Designing a Minibinder Against a Hydrogenase Maturation Protease

A phenylalanine on a short helix marks our site on the hydrogenase maturation protease of a Desulfobacterales bacterium. Around it lie leucines, a second phenylalanine and several aspartates, making a greasy patch with acidic edges.

Target: MTPILFIGIGNEFRQDDGAGVYIARELKKKKLEGVVIKEHRGEGFDLMDLWKAFKKVVLFDAASSGAAPGTIHRFEIPPDEVSKTVFCCSTHAFSIADVINLAETLDQLPESLVVYGVEGKSFEQGEGLSCEVREAGQKIIKQVINNARY

Starting binder: SKKELLDLLKEMFREFDRMAESGASEEEFEKVISSYREKVDEIKGDDPDLEKAIDLFFNILYRQRDKYFN

This is the structural model for those sequences.
């Protein structure tokens, strides 16, 4: 029985860019059975290596698309396509959208990939989530726990 | 094959990181990129999926270069 992999993406020292990390850490506190929970910066080819042994993967990341802070984006791949405009908030050049698109083309995706994006309010240096992002993270946590039930 | 291309792209990305850390010039970056294009073209052949992956990767690589030189 292969566990589900949850990956919290982001940088907790860039305010709302810590949304994915927050979600992963809260999920760790729930001590769920049948899951593996990791944190990752979301760059480069090592993200593909991380999910290589898993059939089901769920990613959590911050988003910056012009939507209201706390807006929840959800992509299920297949069949959805991850919008580059949603995950372009980072200063790094090799985003999770880039990783996913490259992985899809090279047959490196898991059988099931779900990506949650939380629209951020502020991405400046510093710790702490805006109220809207924290509330959205809690909604995602509830959804993920309910979907992981038998 | 897609596996061969993936391995080569990983190698290219690592080489780019090493050059950025060592303070390589823009000319040195372009020279290394050019040397890999021959290998990439050989692996690619006429496979449209490999062509797409190569285009995606070089787009990423040039964004990385632009950040490095700015």
């Amino acid at each position: 029985m292969t566990p589900i992999l949850f990956i919290g993406i982001g940088n907790e020292f860039r305010q709302d860019d810590g949304a994915g990390v927050y979600i992963a850490r809260e999920l760790k506190k729930k001590k769920l059975e049948g899951v593996v929970i990791k944190e990752h910066r979301g760059e480069g080819f090592d993200l593909m290596d991380l999910w290589k042994a898993f059939k089901k993967v769920v990613l959590f990341d911050a988003a910056s698309s012009g939507a209201a802070p706390g807006t929840i984006h959800r992509f299920e791949i297949p069949p959805d396509e991850v919008s580059k405009t949603v995950f372009c908030c980072s200063t790094h050049a090799f985003s999770i959208a880039d990783v996913i698109n490259l992985a899809e083309t090279l047959d490196q995706l898991p059988e099931s990939l779900v990506v949650y994006g939380v629209e951020g309010k502020s991405f400046e240096q510093g710790e702490g989530l805006s109220c809207e992002v924290r509330e959205a993270g809690q909604k995602i946590i509830k959804q993920v726990i309910n979907n992981a039930r038998y | 094959s897609k596996k061969e291309l993936l391995d080569l792209l990983k190698e290219m990305f690592r080489e780019f990181d090493r050059m950025a850390e060592s303070g390589a010039s823009e000319e040195e970056f372009e020279k290394v990129i050019s040397s890999y294009r021959e290998k990439v073209d050989e692996i690619k052949g006429d496979d449209p999926d490999l062509e797409k992956a190569i285009d995606l990767f070089f787009n990423i690589l040039y964004r990385q270069r632009d950040k490095y030189f700015n």

All structures and binding outcomes here are computational estimates, and none has been measured.

The 70-residue binder engages the site with helices 1 and 3. Its L6, L9, K10, F13 and F57 surround that phenylalanine, target F45, while its K2, K10 and R63 form salt bridges with target D107, D49 and D98, respectively. Each candidate is built from the incumbent, the best design so far, and judged against it.

Candidate 1. For L5F, D49T, K52R and R63V, the predicted binding outlook is strongly negative. Binder F5 and T49 settle against target L106 and T105, but R52 only grazes T105. Valine cannot reproduce R63's salt bridge to target D98 or its hydrogen bond to the A93 backbone, and binder K2 also loses its bridge. These polar losses probably outweigh the added packing.

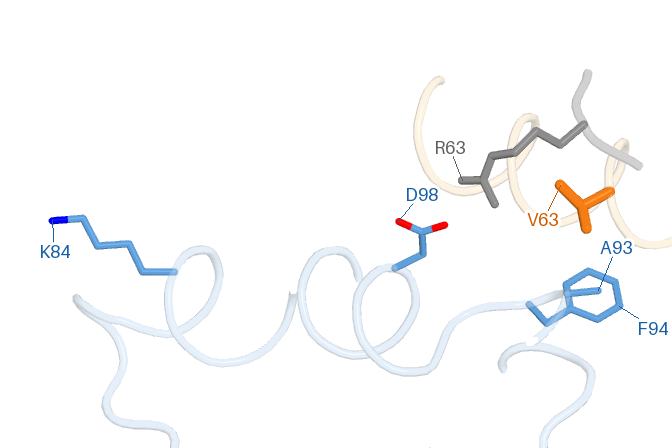
R63V near target K84, A93, F94 and D98, with the old side chain gray, the new one orange and target residues blue. Throughout, dashed lines are the polar contacts of just the one model drawn; the text goes by what most predictions agree on, which may be fewer bonds.

Candidate 2. The binder receives L6F, K10M, R63E and K67A, and the predicted outcome is a steep decline. Binder E63 faces target D98 with a like charge, and A67 is too short to reach the T91–A93 loop. F6 and M10 pick up target M48, but M10 cannot bridge to target D49. Binder R14 takes over that bridge, apparently without making up for the rest.

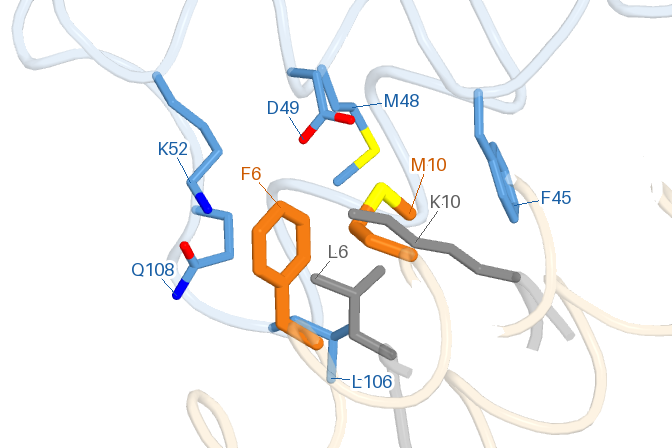
L6F and K10M near target F45, M48, D49 and L106.

Candidate 3. With K2R, L5F, L50F and Q64M, the binder is expected to grip far less well. Binder R2 keeps its charge, yet trades the bridge to target D107 for a hydrogen bond to the L106 backbone. F5 packs against target L106, but F50 and M64 only skim the surface, and binder L6 leaves target F45. The added bulk may disturb the fit.

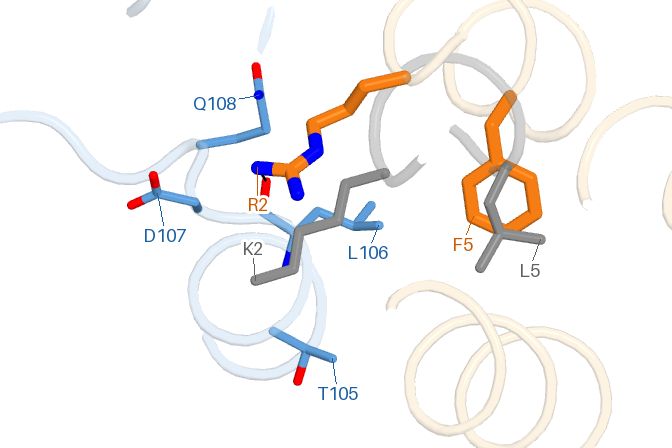
K2R and L5F near target L106, D107 and Q108.

Candidate 4. For L6F, L9M, L50K and L56Y, the modelled outlook is negative. Binder F6 and M9 both stay on target F45, with F6 also reaching M48. Y56, however, gives up target L102 for K84, and binder K67 loses its hydrogen bond to the T91 backbone. A ring may fit poorly where leucine lay against the target helix.

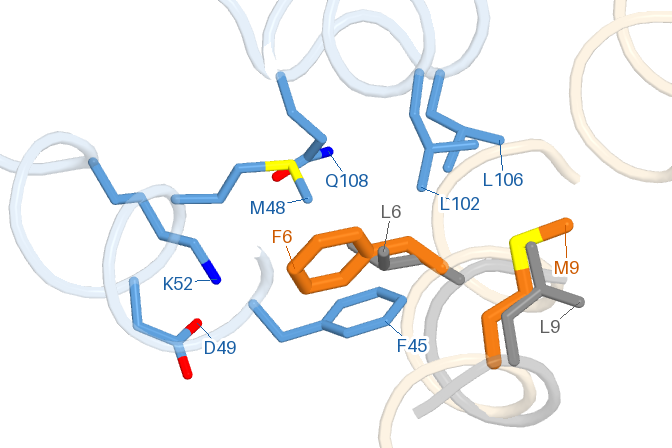
L6F and L9M near target F45, M48, L102 and L106.

Candidate 5. The edits are L6P, F13M, L50N and F57T, and predicted binding falls sharply. Binder P6 and T57 leave target F45, M13 leaves F94, and the whole pose shifts. Much of the hydrophobic cover is gone, and proline, lacking a backbone NH, may also distort helix 1.

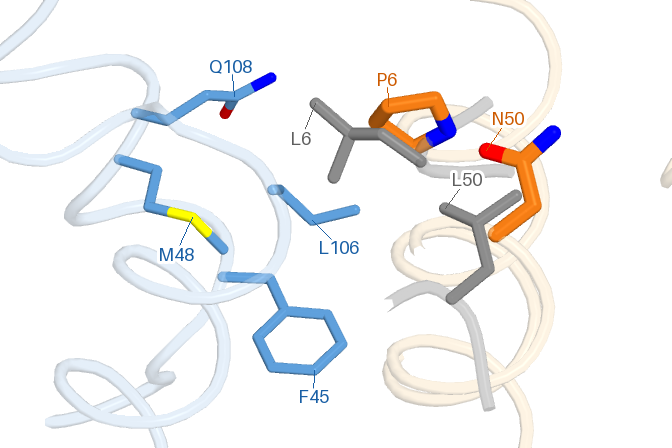
L6P and L50N near target F45, M48, L106 and Q108.

Candidate 6. With L6I, F13Y, D49P and Q64G, the computed grip is weaker. Binder I6 and Y13 both lose target F45, although Y13 holds F94 and adds G44. G64 retains little contact with target A93, and binder K2 loses its bridge. Proline and glycine may also loosen helix 3.

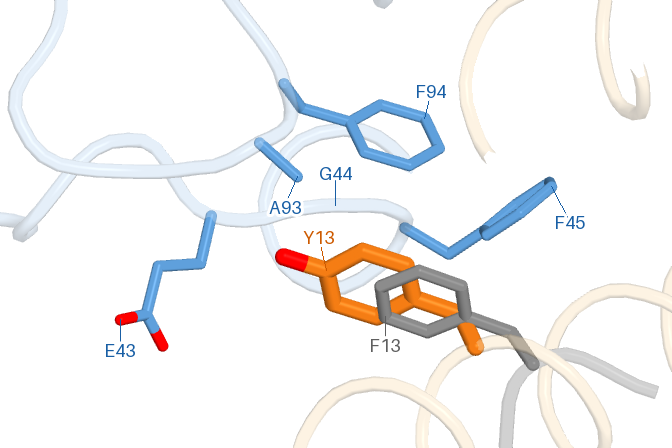
F13Y near target G44, F45, A93 and F94.

Candidate 7. For F13Y, L56I, I60V and K67Q, the predicted outlook is positive, and this becomes the incumbent. Binder Y13 now spans target F45 and F94 as phenylalanine did, so tyrosine alone does not dictate the loss of F45 seen in candidate 6. I56 keeps target N101 and L102, V60 keeps F94 and D98, and Q67 keeps the hydrogen bond to T91 while leaving H92. Binder K2 adds a hydrogen bond to the T105 backbone. These conservative edits may refine the fit, but none can be credited individually.

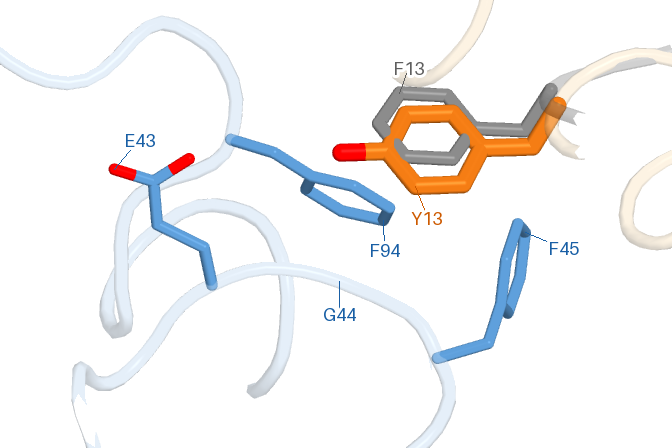
F13Y near target E43, G44, F45 and F94.

Candidate 8. The binder takes L9Y, K10L, I56N and Q64L, and the predicted decline is severe. No reliable pose emerges, so we can reason only from the old contacts. Y9 may crowd target F45, L10 has no charge for target D49, and N56 offers a polar group to the greasy L102.

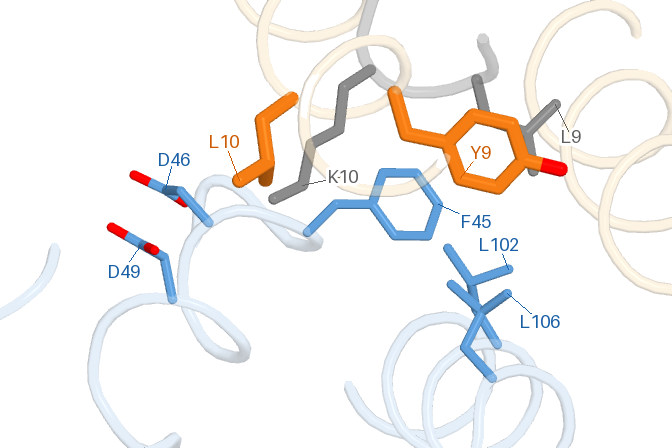
K10L and L9Y near target F45, D46, D49 and L102.

Candidate 9. With L6Y, Y13F, L50G and A53L, the binder is predicted to hold less well. Binder F13 spreads onto target E43 and A93, and L53 keeps T105 and L106. Y6 hydrogen-bonds to the backbone of target F45, but neither it nor binder L9 packs against that residue any longer. Binder K2 and K10 also lose their bridges, and the new contacts seem a poor exchange.

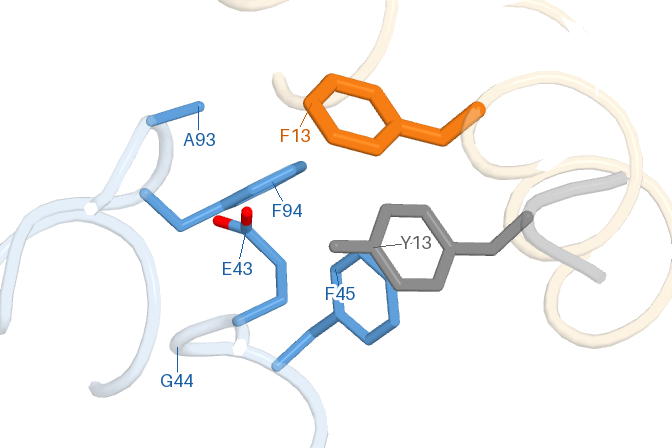
Y13F near target E43, F45, A93 and F94.

Candidate 10. For K3M, L50E, A53G and R65K, the computed outlook is positive, giving a new incumbent. Binder M3 just brushes target Q108, while E50 and K65 make no lasting contact. G53 gives up alanine's packing on target T105 and L106, but binder D49 and L5, respectively, now pack there. Removing a methyl group may let these neighbours approach, though the contacts do not settle the cause.

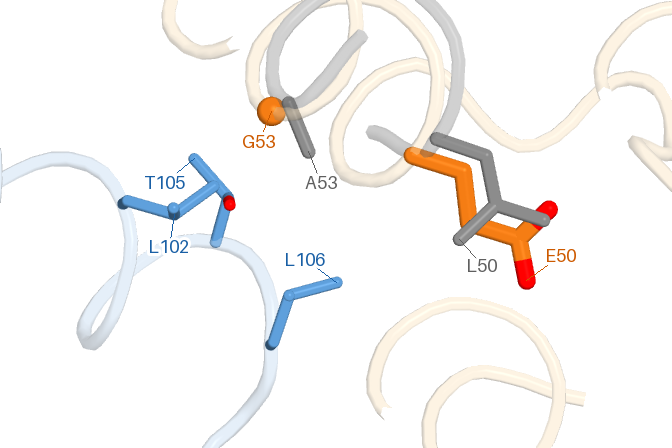
A53G and L50E near target L102, T105 and L106.

Candidate 11. The edits are L9V, K10F, V60Y and R63M, and the expected outcome is a large decline. The binder finds no dependable placement. Its F10 and M63 cannot bridge to target D49 and D98, V9 may fall short of F45, and Y60 may be too large for the space beside F94.

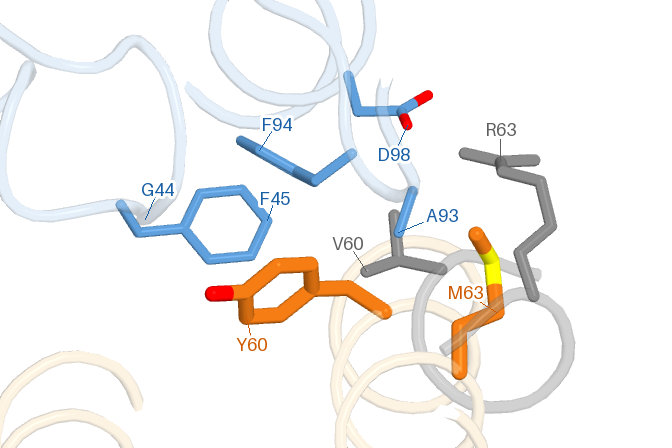
V60Y and R63M near target F45, A93, F94 and D98.

Candidate 12. With M3Q, L6I, I56L and R63M, the modelled grip is much weaker. Binder I6 keeps only target Q108, and L56 only N101, so both leave their hydrophobic partners. M63 loses target A93 and D98, and binder K2's bridge goes too. Isoleucine at position 6 has again missed F45, suggesting that branching matters as well as hydrophobicity.

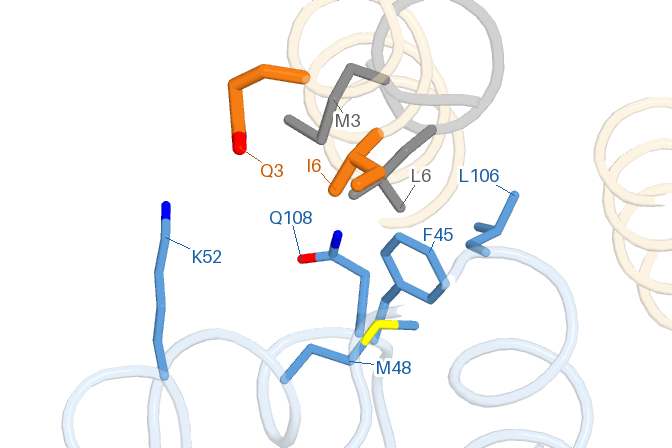
L6I and M3Q near target F45, K52, L106 and Q108.

Candidate 13. For G53N, F57Q, R63D and Q67D, the predicted outlook is very poor. With no trustworthy pose, the explanation is tentative. Binder Q57 removes an aromatic partner of target F45, while D63 would bring negative charge to target D98, with D67 adding more a turn away.

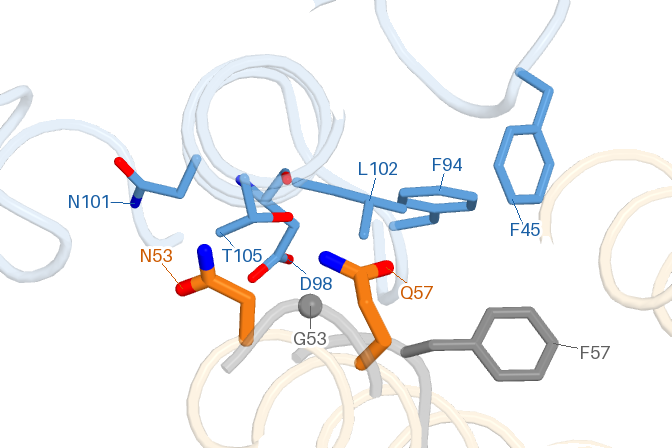
F57Q and G53N, laid onto the incumbent's pose, near target F45, F94, L102 and T105.

Candidate 14. The binder receives D49E, K52V, I56F and F57V, and predicted binding drops steeply. Its position is again uncertain. Binder F56 may crowd target N101 and L102, while V57 may not reach F45. Both residues that packed against target T105 change as well.

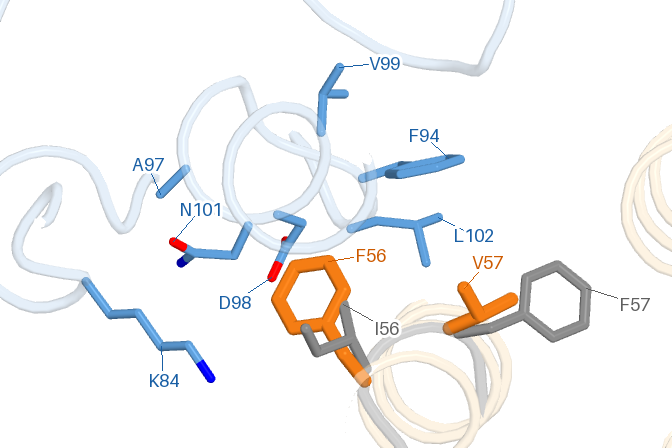
I56F and F57V, laid onto the incumbent's pose, near target F94, D98, N101 and L102.

Candidate 15. With D7N, K31R, G53A and F57I, the expected grip is weaker. Binder N7 and R31 do not engage the target, and I57 keeps target F45 while adding F94. A53 regains target L106 as binder L5 loses it, reversing an exchange from candidate 10. The two may compete for that leucine, but the contacts give no clear reason for the decline.

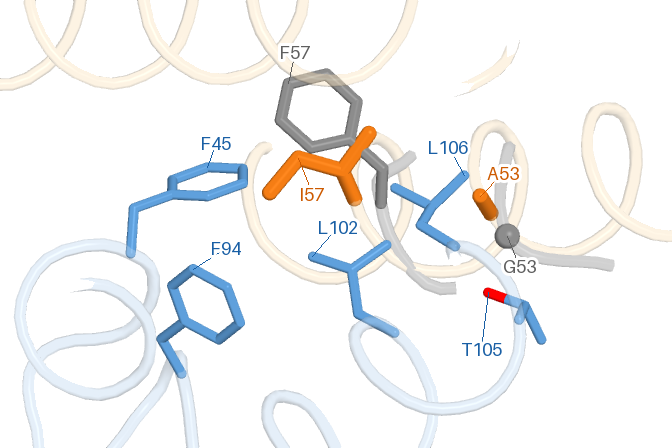
G53A and F57I near target F45, F94, L102 and L106.

Candidate 16. For L9P, K10R, D49T and V60A, the computed outlook is strongly negative. No convincing complex forms in the prediction. Binder R10 preserves the charge, but P9 probably disrupts helix 1 where it meets target F45, and A60 offers less surface to F94.

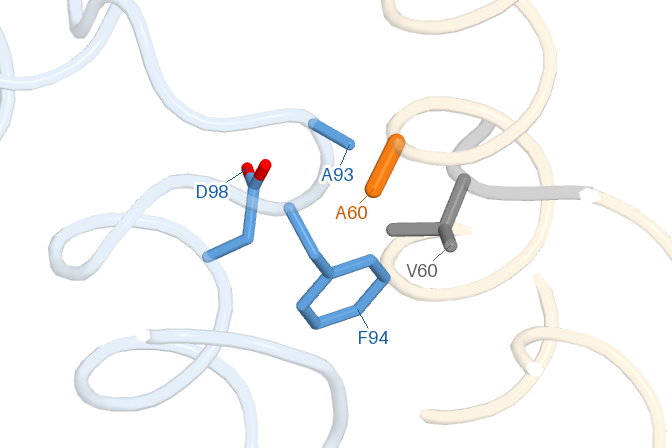
V60A near target A93, F94 and D98.

Candidate 17. The edits are L9E, K10M, D49N and F57M, and the predicted outcome is a major decline. The pose is unresolved, and three binder residues that touched target F45 have changed together. E9 would bury a charge against that ring, and M10 cannot pair with target D49.

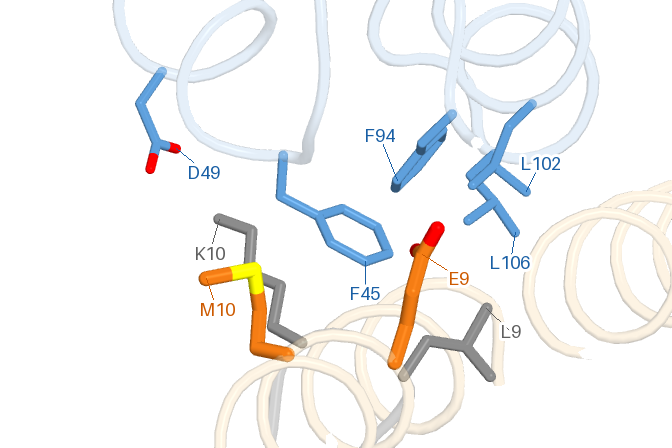
K10M and L9E, laid onto the incumbent's pose, near target F45, D49 and L102.

Candidate 18. With L9F, F57Y, R63K and Q67H, the binder is predicted to grip less well. Binder F9 and Y57 keep target F45 and extend to L102, K63 preserves arginine's contacts, and H67 hydrogen-bonds to the S90 backbone. Binder L5 loses target L106, but the contacts otherwise leave the decline unexplained. Touching more of the target does not guarantee a better prediction.

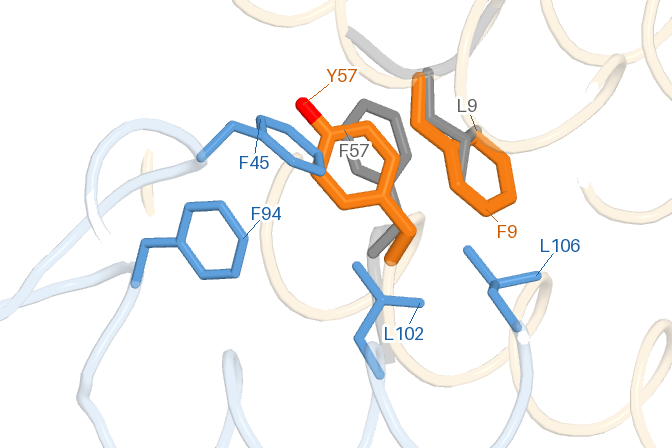
L9F and F57Y near target F45, F94, L102 and L106.

The best design is candidate 10, which carries F13Y, L56I, I60V and K67Q together with K3M, L50E, A53G and R65K. It has a confidently modelled interface and is predicted to bind better than the start.

Final binder: SKMELLDLLKEMYREFDRMAESGASEEEFEKVISSYREKVDEIKGDDPDEEKGIDIFFNVLYRQKDQYFN

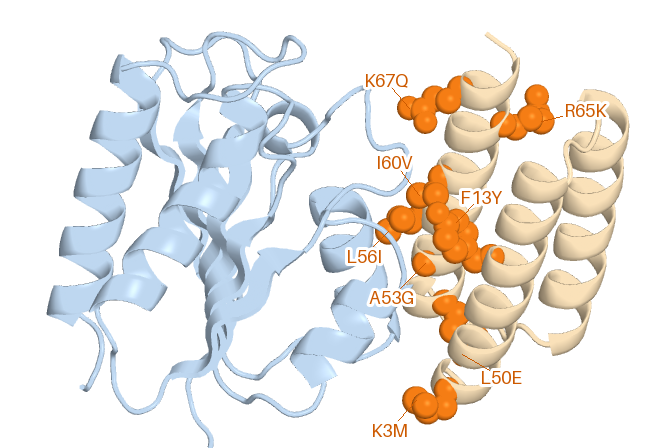
The final complex, with the target pale blue, the binder pale orange and side chains that differ from the start as orange spheres.

What does this target want? Since edits always come in groups, we must read patterns across candidates. The predictions favor a close hydrophobic fit around target F45, supplied by binder L6, L9 and F57, with Y13 bridging to F94. Every candidate that alters position 6, 9 or 57 fares worse. Along helix 3, they favor modest branched side chains, I56 against target L102 and V60 against F94, with little or no side chain at position 53.

At the edges, the predictions favor positive charges facing the aspartates: binder K2 for target D107, K10 for D49 and R63 for D98. Every candidate that removes the positive charge at 10 or 63 fares far worse. Binder Q64 and Q67 cover target A93, while binder D49 and K52 flank T105. The changes to avoid are prolines in the contact helices, polar groups against the greasy patch, acids near target D98, and larger rings where a smaller side chain already fits.